A histidine stood out at the binding site, a polar ring on a helix face otherwise rich in phenylalanine and leucine. It belonged to the target, a bacterial hydrogenase maturation protease, against which a series of nanobody (VHH) variants was ranked. All structures and binding effects described here were predicted by computation, and none was measured.

Target sequence: MKIYVFGNPLVPEDSLPLKYLSELERVFPDINFITVDPNENFPPQGEHNLIILDTVQGIEKPVLLNLSDFESHKKTPVSPHDYDLLFHLLLLKKLGKINTAKIIGIPQYNNESILKEVRQLIINLLRV

Starting nanobody: QVQLVESGGGMVQPGGSLRLSCAASGFTSGNLLASWVRRAPGKGPEWVSDITWRRGKMWYADSVKGRFTISRDNAKNTLYLQMNSLKPEDTALYYCARWYVEDGRYIEHWGQGTQVTVSS

The two are predicted to dock like this:
């Protein structure tokens, strides 16, 4: 299993996925956590089914987002301005470049429970 | 009502440059993503490049990376594609697209396209 990790260590509100990375790698040694280089294209060539760890604005706790839950002309459970990578992925799905994407959304702020909840979301993905 | 109008297409020799523009009208706040997509003769749509509105993240298809540059001018509500080192394979109808929010819904809007032809 591959999980693509987004974040910017120089921007506090975007840094939490990177701060969790060491613990996630230790707990899940068989998962390939790949930090996304902001200077490289995303997704990599030939990747059609994606699992992503990224910051989502306006959420209070970690959430699993499925790309299929977002379609043109529908109300959204997450405000569209809160997650701009979503629309890059929606366009690519519409054009047939990817099949699926699952996003493990992390709040912009940390508390004691956030990392535990992220681990639980990942455990749930492993059982499917 | 949102309207997107592409311009700047034309004929150019291999190795040449063109700058495409996409002027938008009828937009308010709520812009999310702006994109270039192309369609070569007899082929389906091919994604070229995106720019996100909030964080200004830019992505490029591998076939154009290093040759094409996406940008936007918020004051003019205009999207650009600078195309350098053009190849015959770049011949296509180039569309701009916008994703935005209206009344809590995702709306996608497409222009009519501008033709780019690269030939000797």
């Amino acid at each position: 299993m591959k999980i693509y990790v987004f974040g910017n260590p120089l921007v506090p509100e975007d840094s939490l996925p990177l701060k969790y990375l060491s613990e996630l790698e230790r707990v899940f040694p068989d998962i390939n956590f790949i930090t996304v280089d902001p200077n490289e294209n995303f997704p990599p060539q030939g990747e059609h089914n994606l699992i992503i760890l990224d910051t989502v604005q306006g959420i209070e706790k970690p959430v699993l987002l499925n790309l299929s839950d977002f379609e043109s002309h529908k109300k959204t459970p997450v405000s569209p301005h809160d997650y701009d990578l979503l629309f890059h992925l929606l366009l690519l799905k519409k054009l047939g470049k990817i099949n699926t994407a699952k996003i493990i959304g992390i709040p912009q702020y940390n508390n004691e429970s956030i990392l535990k909840e992220v681990r639980q979301l990942i455990i749930n993905l492993l059982r499917v | 009502q949102v309207q997107l109008v592409e311009s700047g297409g034309g004929m150019v020799q291999p190795g040449g440059s063109l700058r495409l523009s996409c002027a938008a009208s009828g937009f308010t706040s709520g812009n999310l993503l702006a994109s270039w997509v192309r369609r070569a003769p007899g082929k389906g749509p091919e994604w070229v490049s995106d720019i996100t509105w909030r964080r200004g993240k830019m992505w490029y298809a591998d076939s154009v990376k290093g040759r094409f540059t996406i940008s936007r001018d918020n004051a003019k509500n205009t999207l650009y594609l600078q195309m350098n080192s053009l190849k015959p394979e770049d011949t296509a109808l180039y569309y701009c697209a916008r994703w935005y929010v209206e009344d809590g819904r995702y709306i996608e809007h497409w222009g009519q396209g501008t033709q780019v032809t690269v030939s000797s």

Numbering runs sequentially along each chain, without an antibody scheme. Every substitution was made in the binder, on the current lead, which at first was the starting nanobody.

## Design 1: Leu32Tyr + Trp99Lys + Tyr106Phe

Leu32 in CDR1 touched target Pro80, His81 and Phe87. In CDR3, Trp99 lay against target Phe87 and Leu90, and Tyr106 against Phe70, Thr76, Pro80 and Phe87. The design scored far below the start, with no reliable binding pose. Burying a lysine may have been costly, but all three changes bordered the same phenylalanine and could not be separated.

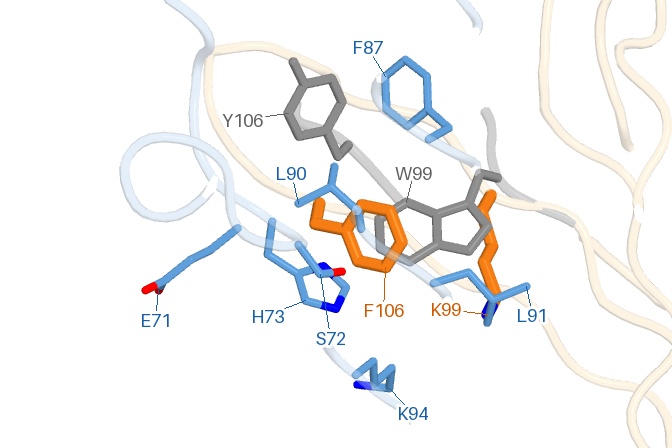
Tyr106Phe and Trp99Lys, overlaid on the earlier pose near target Phe87 and Leu90, with old side chains gray, new ones orange and target residues blue. Throughout, dashed lines are the polar contacts of just the one model drawn; a bond that most other predictions lack is treated as absent in the text.

## Design 2: Arg105Val

Arg105 in CDR3 rested against target Lys74 and Lys75. Valine scored above it, and this design became the current lead. Val105 touched target His73 and Lys74, while binder Arg54 gained a salt bridge to target Asp82 and binder Arg55 lost one to Asp14. Removing a positive charge beside two lysines probably eased repulsion.

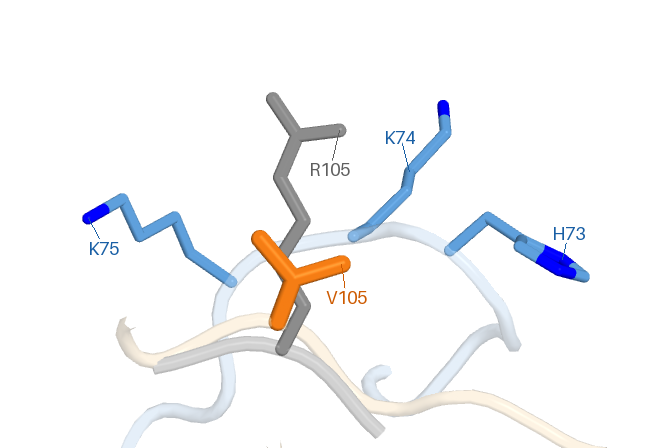
Arg105Val beside target His73, Lys74 and Lys75.

## Design 3: Ser35Met + Trp59Asp + Glu108Tyr

Ser35 in CDR1 grazed target Leu91, and Trp59 in CDR2 leaned on the helix histidine, His88. Glu108 in CDR3 touched target Ser72 and formed a salt bridge with Lys94. Together the substitutions scored far below the current lead and gave no dependable pose. Crowding at position 35 or loss of the salt bridge could have been responsible.

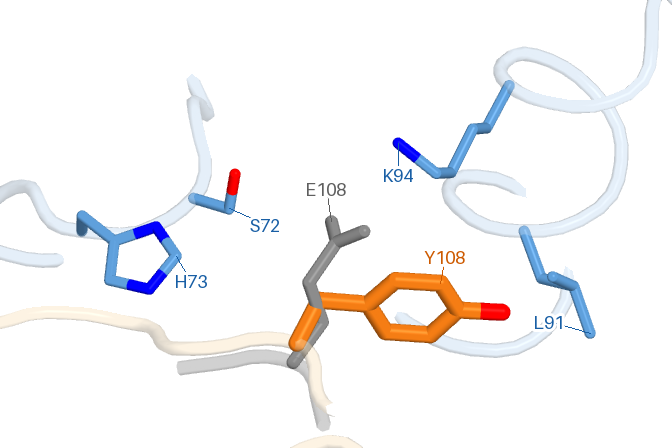
Glu108Tyr, overlaid on the earlier pose near target Ser72 and Lys94.

## Design 4: Leu33Val

Leu33 in CDR1 spanned target Phe87 and Leu91. The variant scored below the current lead. Valine kept only the Phe87 contact, suggesting that it was too short to cover both hydrophobic residues, which lay a helical turn apart.

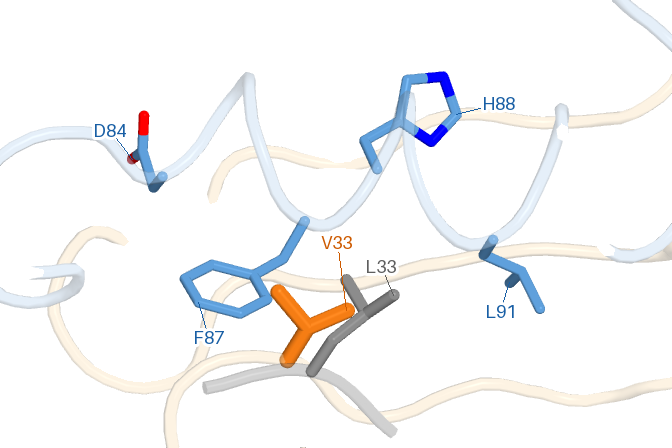
Leu33Val facing target Phe87, His88 and Leu91.

## Design 5: Gly104Tyr

Gly104 in CDR3 made a backbone-to-backbone hydrogen bond with target Thr76. Tyrosine scored about level with it and was not kept. The bond survived, the ring reached target Ser79, and binder Val105 picked up target Lys75, but the added contact apparently counted for little.

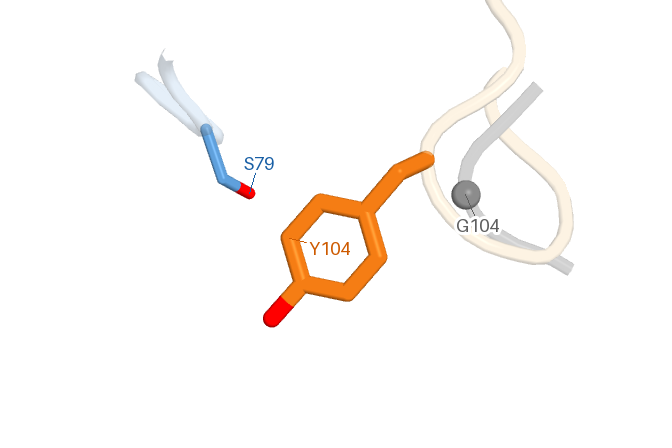
Gly104Tyr near target Ser79.

## Design 6: Asp50Leu

Asp50 in CDR2 formed a hydrogen bond with target His88. With leucine there, the design scored far below the current lead and could not be placed reliably. Leucine's side chain cannot form hydrogen bonds, so it probably left the histidine without a polar partner.

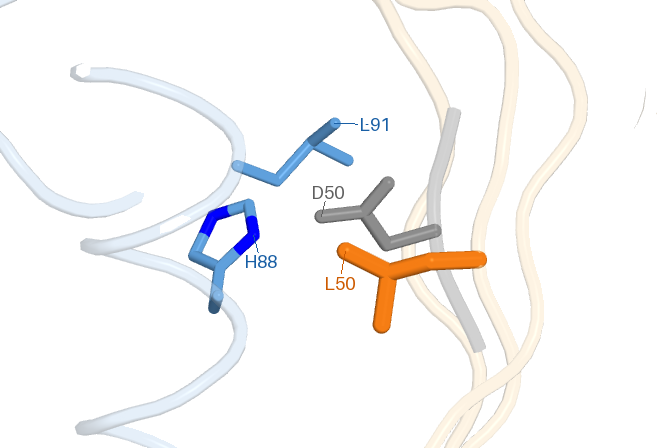
Asp50Leu near target His88 and Leu91.

## Design 7: Gly30Arg + Asp50Asn + Lys57Glu

Gly30 in CDR1 had no lasting contact. In CDR2, Asp50 bonded to target His88 and Lys57 to the backbone of target Pro38. The combination scored on a par with the current lead, which stayed. Arg30 formed a salt bridge with target Asp82, Glu57 lost contact, and Asn50 kept the histidine bond. That bond evidently needed no negative charge, although gains and losses may have cancelled.

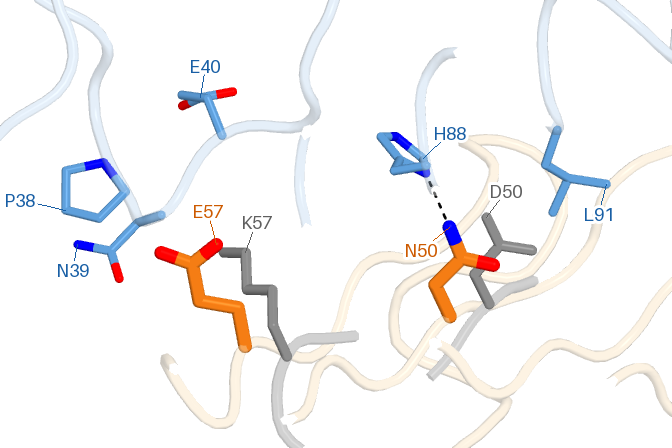
Asp50Asn and Lys57Glu with target Pro38, Glu40 and His88.

## Design 8: Leu32Ala + Val105Arg + Glu108Arg

Leu32 touched target Phe87, Val105 met target His73 and Lys74, and Glu108 paired with target Lys94. This set scored far below the current lead, and no trustworthy pose emerged. It restored the less favored Arg105 and put another positive charge by Lys94, making repulsion a plausible cause, though no substitution was isolated.

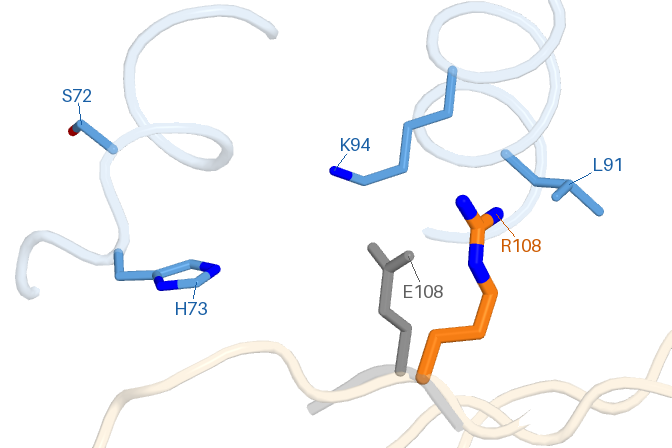
Glu108Arg near target Ser72, His73 and Lys94.

## Design 9: Trp59Glu

Trp59 lay against target His88. Glutamate scored about the same and was not adopted. It formed a hydrogen bond with the histidine, while binder Trp47 lost touch with target Leu91. A polar contact may have compensated for the lost packing.

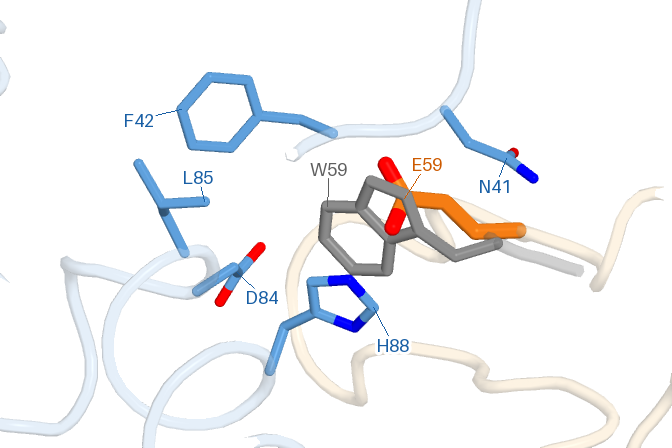
Trp59Glu among target Asn41, Asp84 and His88.

## Design 10: Glu108Arg

Glu108 sat against target Ser72 and paired with Lys94. On its own, the charge reversal scored far below the current lead, leaving the pose uncertain. It probably turned attraction to the lysine into repulsion, and could by itself have accounted for the result of design 8.

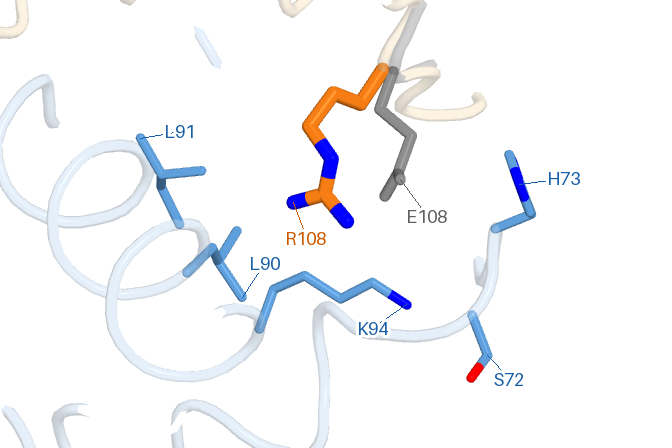
Glu108Arg with target Ser72, Leu90 and Lys94.

## Design 11: Lys57Ser

Lys57 donated a hydrogen bond to the backbone of target Pro38. The design scored roughly even with the current lead, so lysine stayed. Serine made no persistent contact, which suggested that the bond was dispensable.

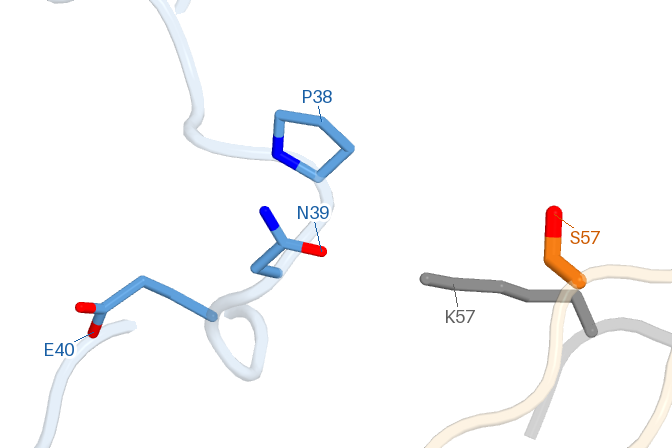
Lys57Ser by target Pro38, Asn39 and Glu40.

## Design 12: Asp50Thr

Asp50 was the hydrogen-bond partner of target His88. Threonine scored about level with aspartate and was not carried forward. It both bonded to and rested against the histidine, although binder Trp47 lost target Leu91 and Leu95. Alongside the asparagine and leucine results, this pointed to hydrogen bonding as the requirement here.

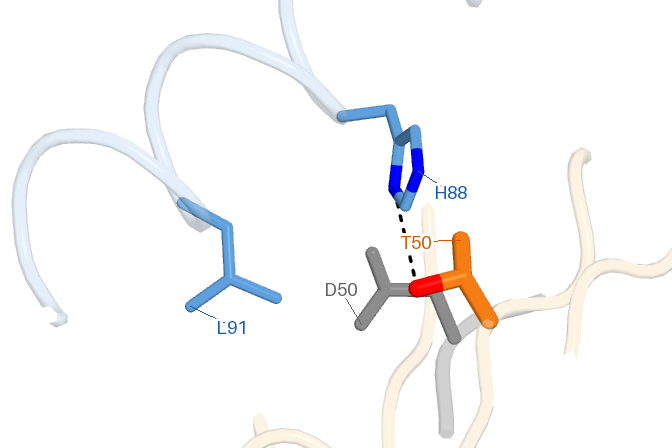
Asp50Thr beside target His88 and Leu91.

## Design 13: Gly104Leu

Gly104 held target Thr76 through its backbone. Leucine scored much the same, leaving the current lead in place. As with tyrosine, the bond persisted, so the side chain seemed to matter little.

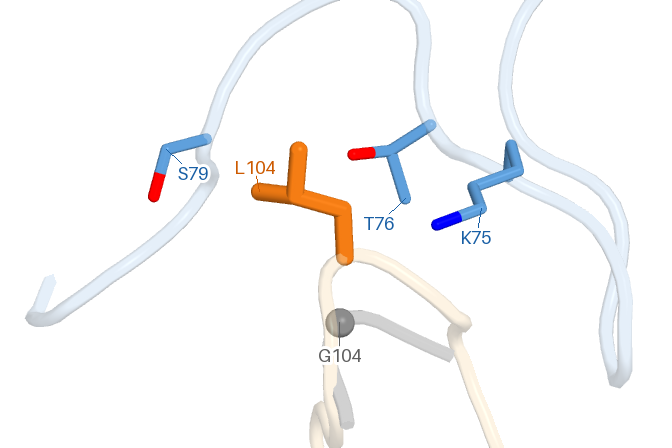
Gly104Leu near target Lys75, Thr76 and Ser79.

## Design 14: Leu32Ala

Leu32 rested on target Phe87. The alanine design scored above the current lead and replaced it. Ala32 had no stable contact, but binder Val101 now reached Phe87 and binder Val105 reached target Lys75, while binder Trp47 lost target Leu95. The smaller residue may have let CDR3 settle closer, a benefit apparently masked in design 8.

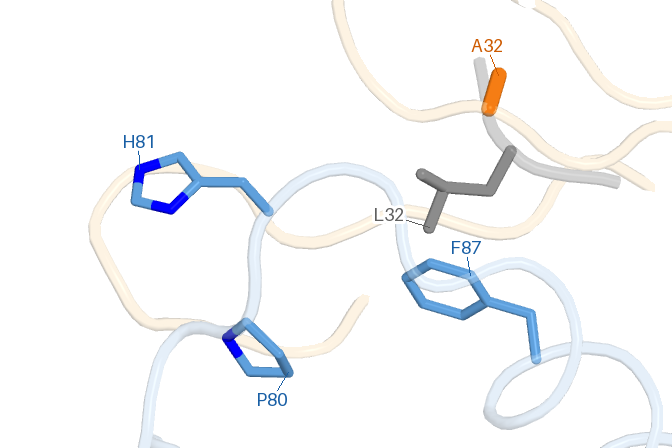
Leu32Ala near target Pro80, His81 and Phe87.

## Design 15: Asn31Ile

Asn31 in CDR1 only brushed target Asp82. The substitution scored about even with the current lead and was set aside. Isoleucine found no regular partner, consistent with a position at the rim of the interface.

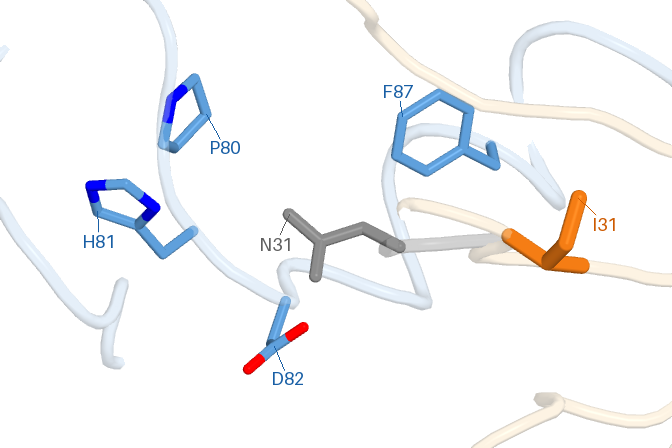
Asn31Ile near target His81 and Asp82.

## Design 16: Thr52Ser + Tyr106Ile + Ile107Glu

Thr52 in CDR2 touched target Asp84. Tyr106 lay against target Phe70, Glu71, Ser72, Phe87 and Leu90, with backbone bonds to His73 and Lys74, and Ile107 leaned on target His73. The trio scored above the current lead, and all three were carried forward.

Ser52 formed a hydrogen bond with target Asp84, and Glu107 with target His73. Ile106 kept the backbone bonds and fitted against target Phe70, Ser72, Thr76 and Leu90. Binder Arg55 also gained salt bridges to target Asp82 and Asp84. Better polar pairing may explain the gain, but no single substitution could be credited.

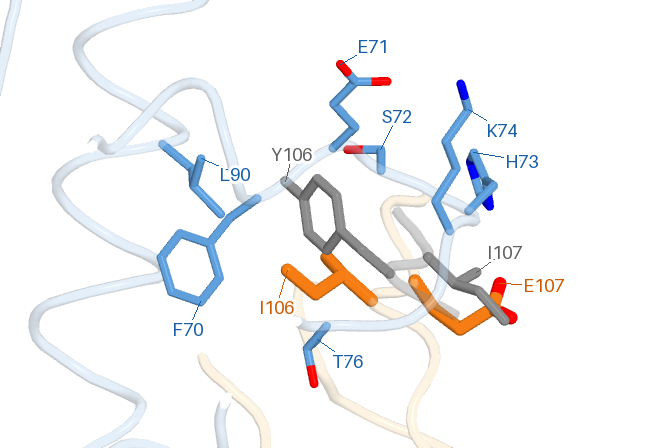
Tyr106Ile and Ile107Glu against target Phe70, His73 and Leu90.

## Design 17: Trp59Ser

Trp59 now lay against target Asp84. Serine scored on a par with it and was not kept. It only skimmed target Asn41, suggesting again that the large ring was unnecessary.

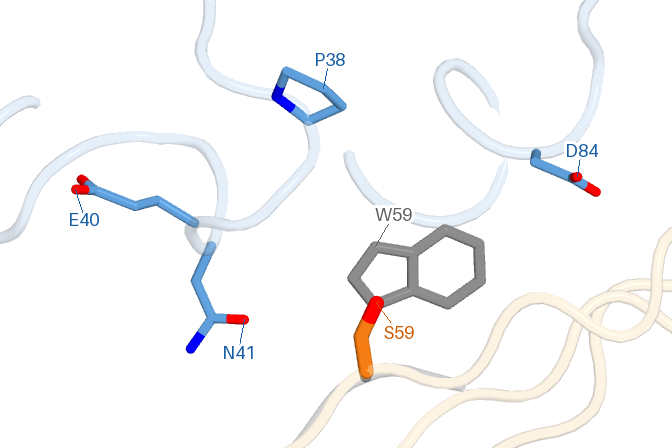
Trp59Ser near target Asn41 and Asp84.

## Design 18: Ser35Lys + Tyr100Phe + Glu107Asp

Ser35 made glancing contact with target Leu91, as did Tyr100 in CDR3 with target Phe87, while Glu107 bonded to target His73. The design scored far below the current lead, without a credible pose. A long, charged lysine beside the hydrophobic helix was a likely cause, although the other two changes could not be excluded.

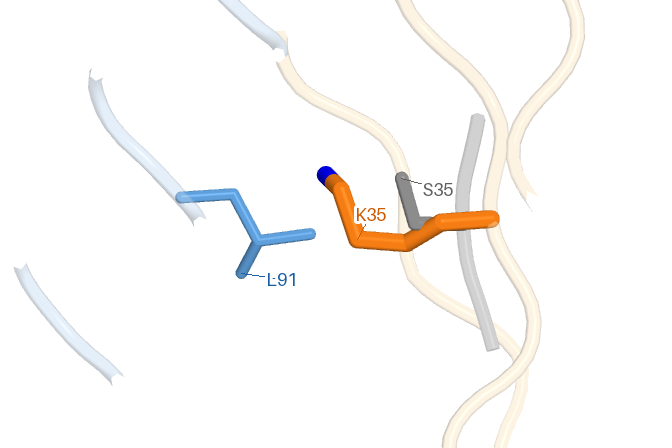
Ser35Lys beside target Leu91.

## What the predictions favored

Design 16 was the best overall and scored far above the start, with a confidently modelled interface. It carried Leu32Ala + Thr52Ser + Arg105Val + Tyr106Ile + Ile107Glu.

Final sequence: QVQLVESGGGMVQPGGSLRLSCAASGFTSGNALASWVRRAPGKGPEWVSDISWRRGKMWYADSVKGRFTISRDNAKNTLYLQMNSLKPEDTALYYCARWYVEDGVIEEHWGQGTQVTVSS

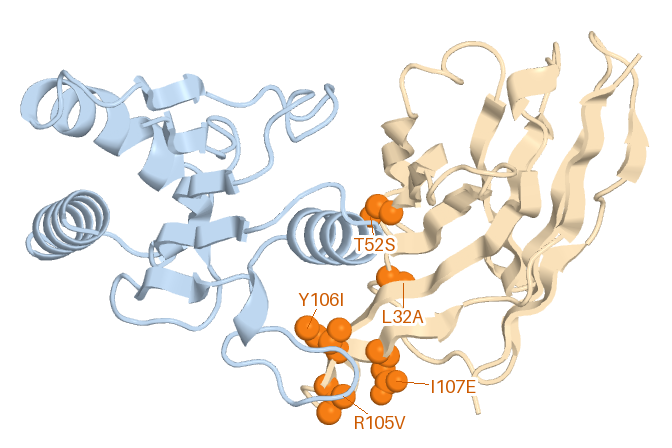
The final complex, with the target pale blue, the binder pale orange and side chains that differ from the start as orange spheres.

The predictions favored a hydrophobic cover over target Phe87, Leu90, Leu91 and Leu95, supplied by binder Leu33, Trp99, Val101 and Ile106 and by framework Val37, Pro45 and Trp110. Around it they favored a hydrogen-bonding side chain at binder position 50 for target His88, and glutamate at 108 for target Lys94. In the best design, binder Ser52 and Arg55 met the target's Asp82 and Asp84 patch, binder Glu107 bonded to target His73, and the CDR3 backbone paired with the target loop from His73 to Thr76.

Alanine was preferred to leucine at binder position 32, and valine to arginine at 105, while 31, 57, 59 and 104 tolerated the single substitutions tried. The predictions argued against positive charge at 105 or 108, a nonpolar residue at 50 and a shorter one at 33. Large residues at 35 and lysine at 99 were also suspect, although they were tested only in combinations.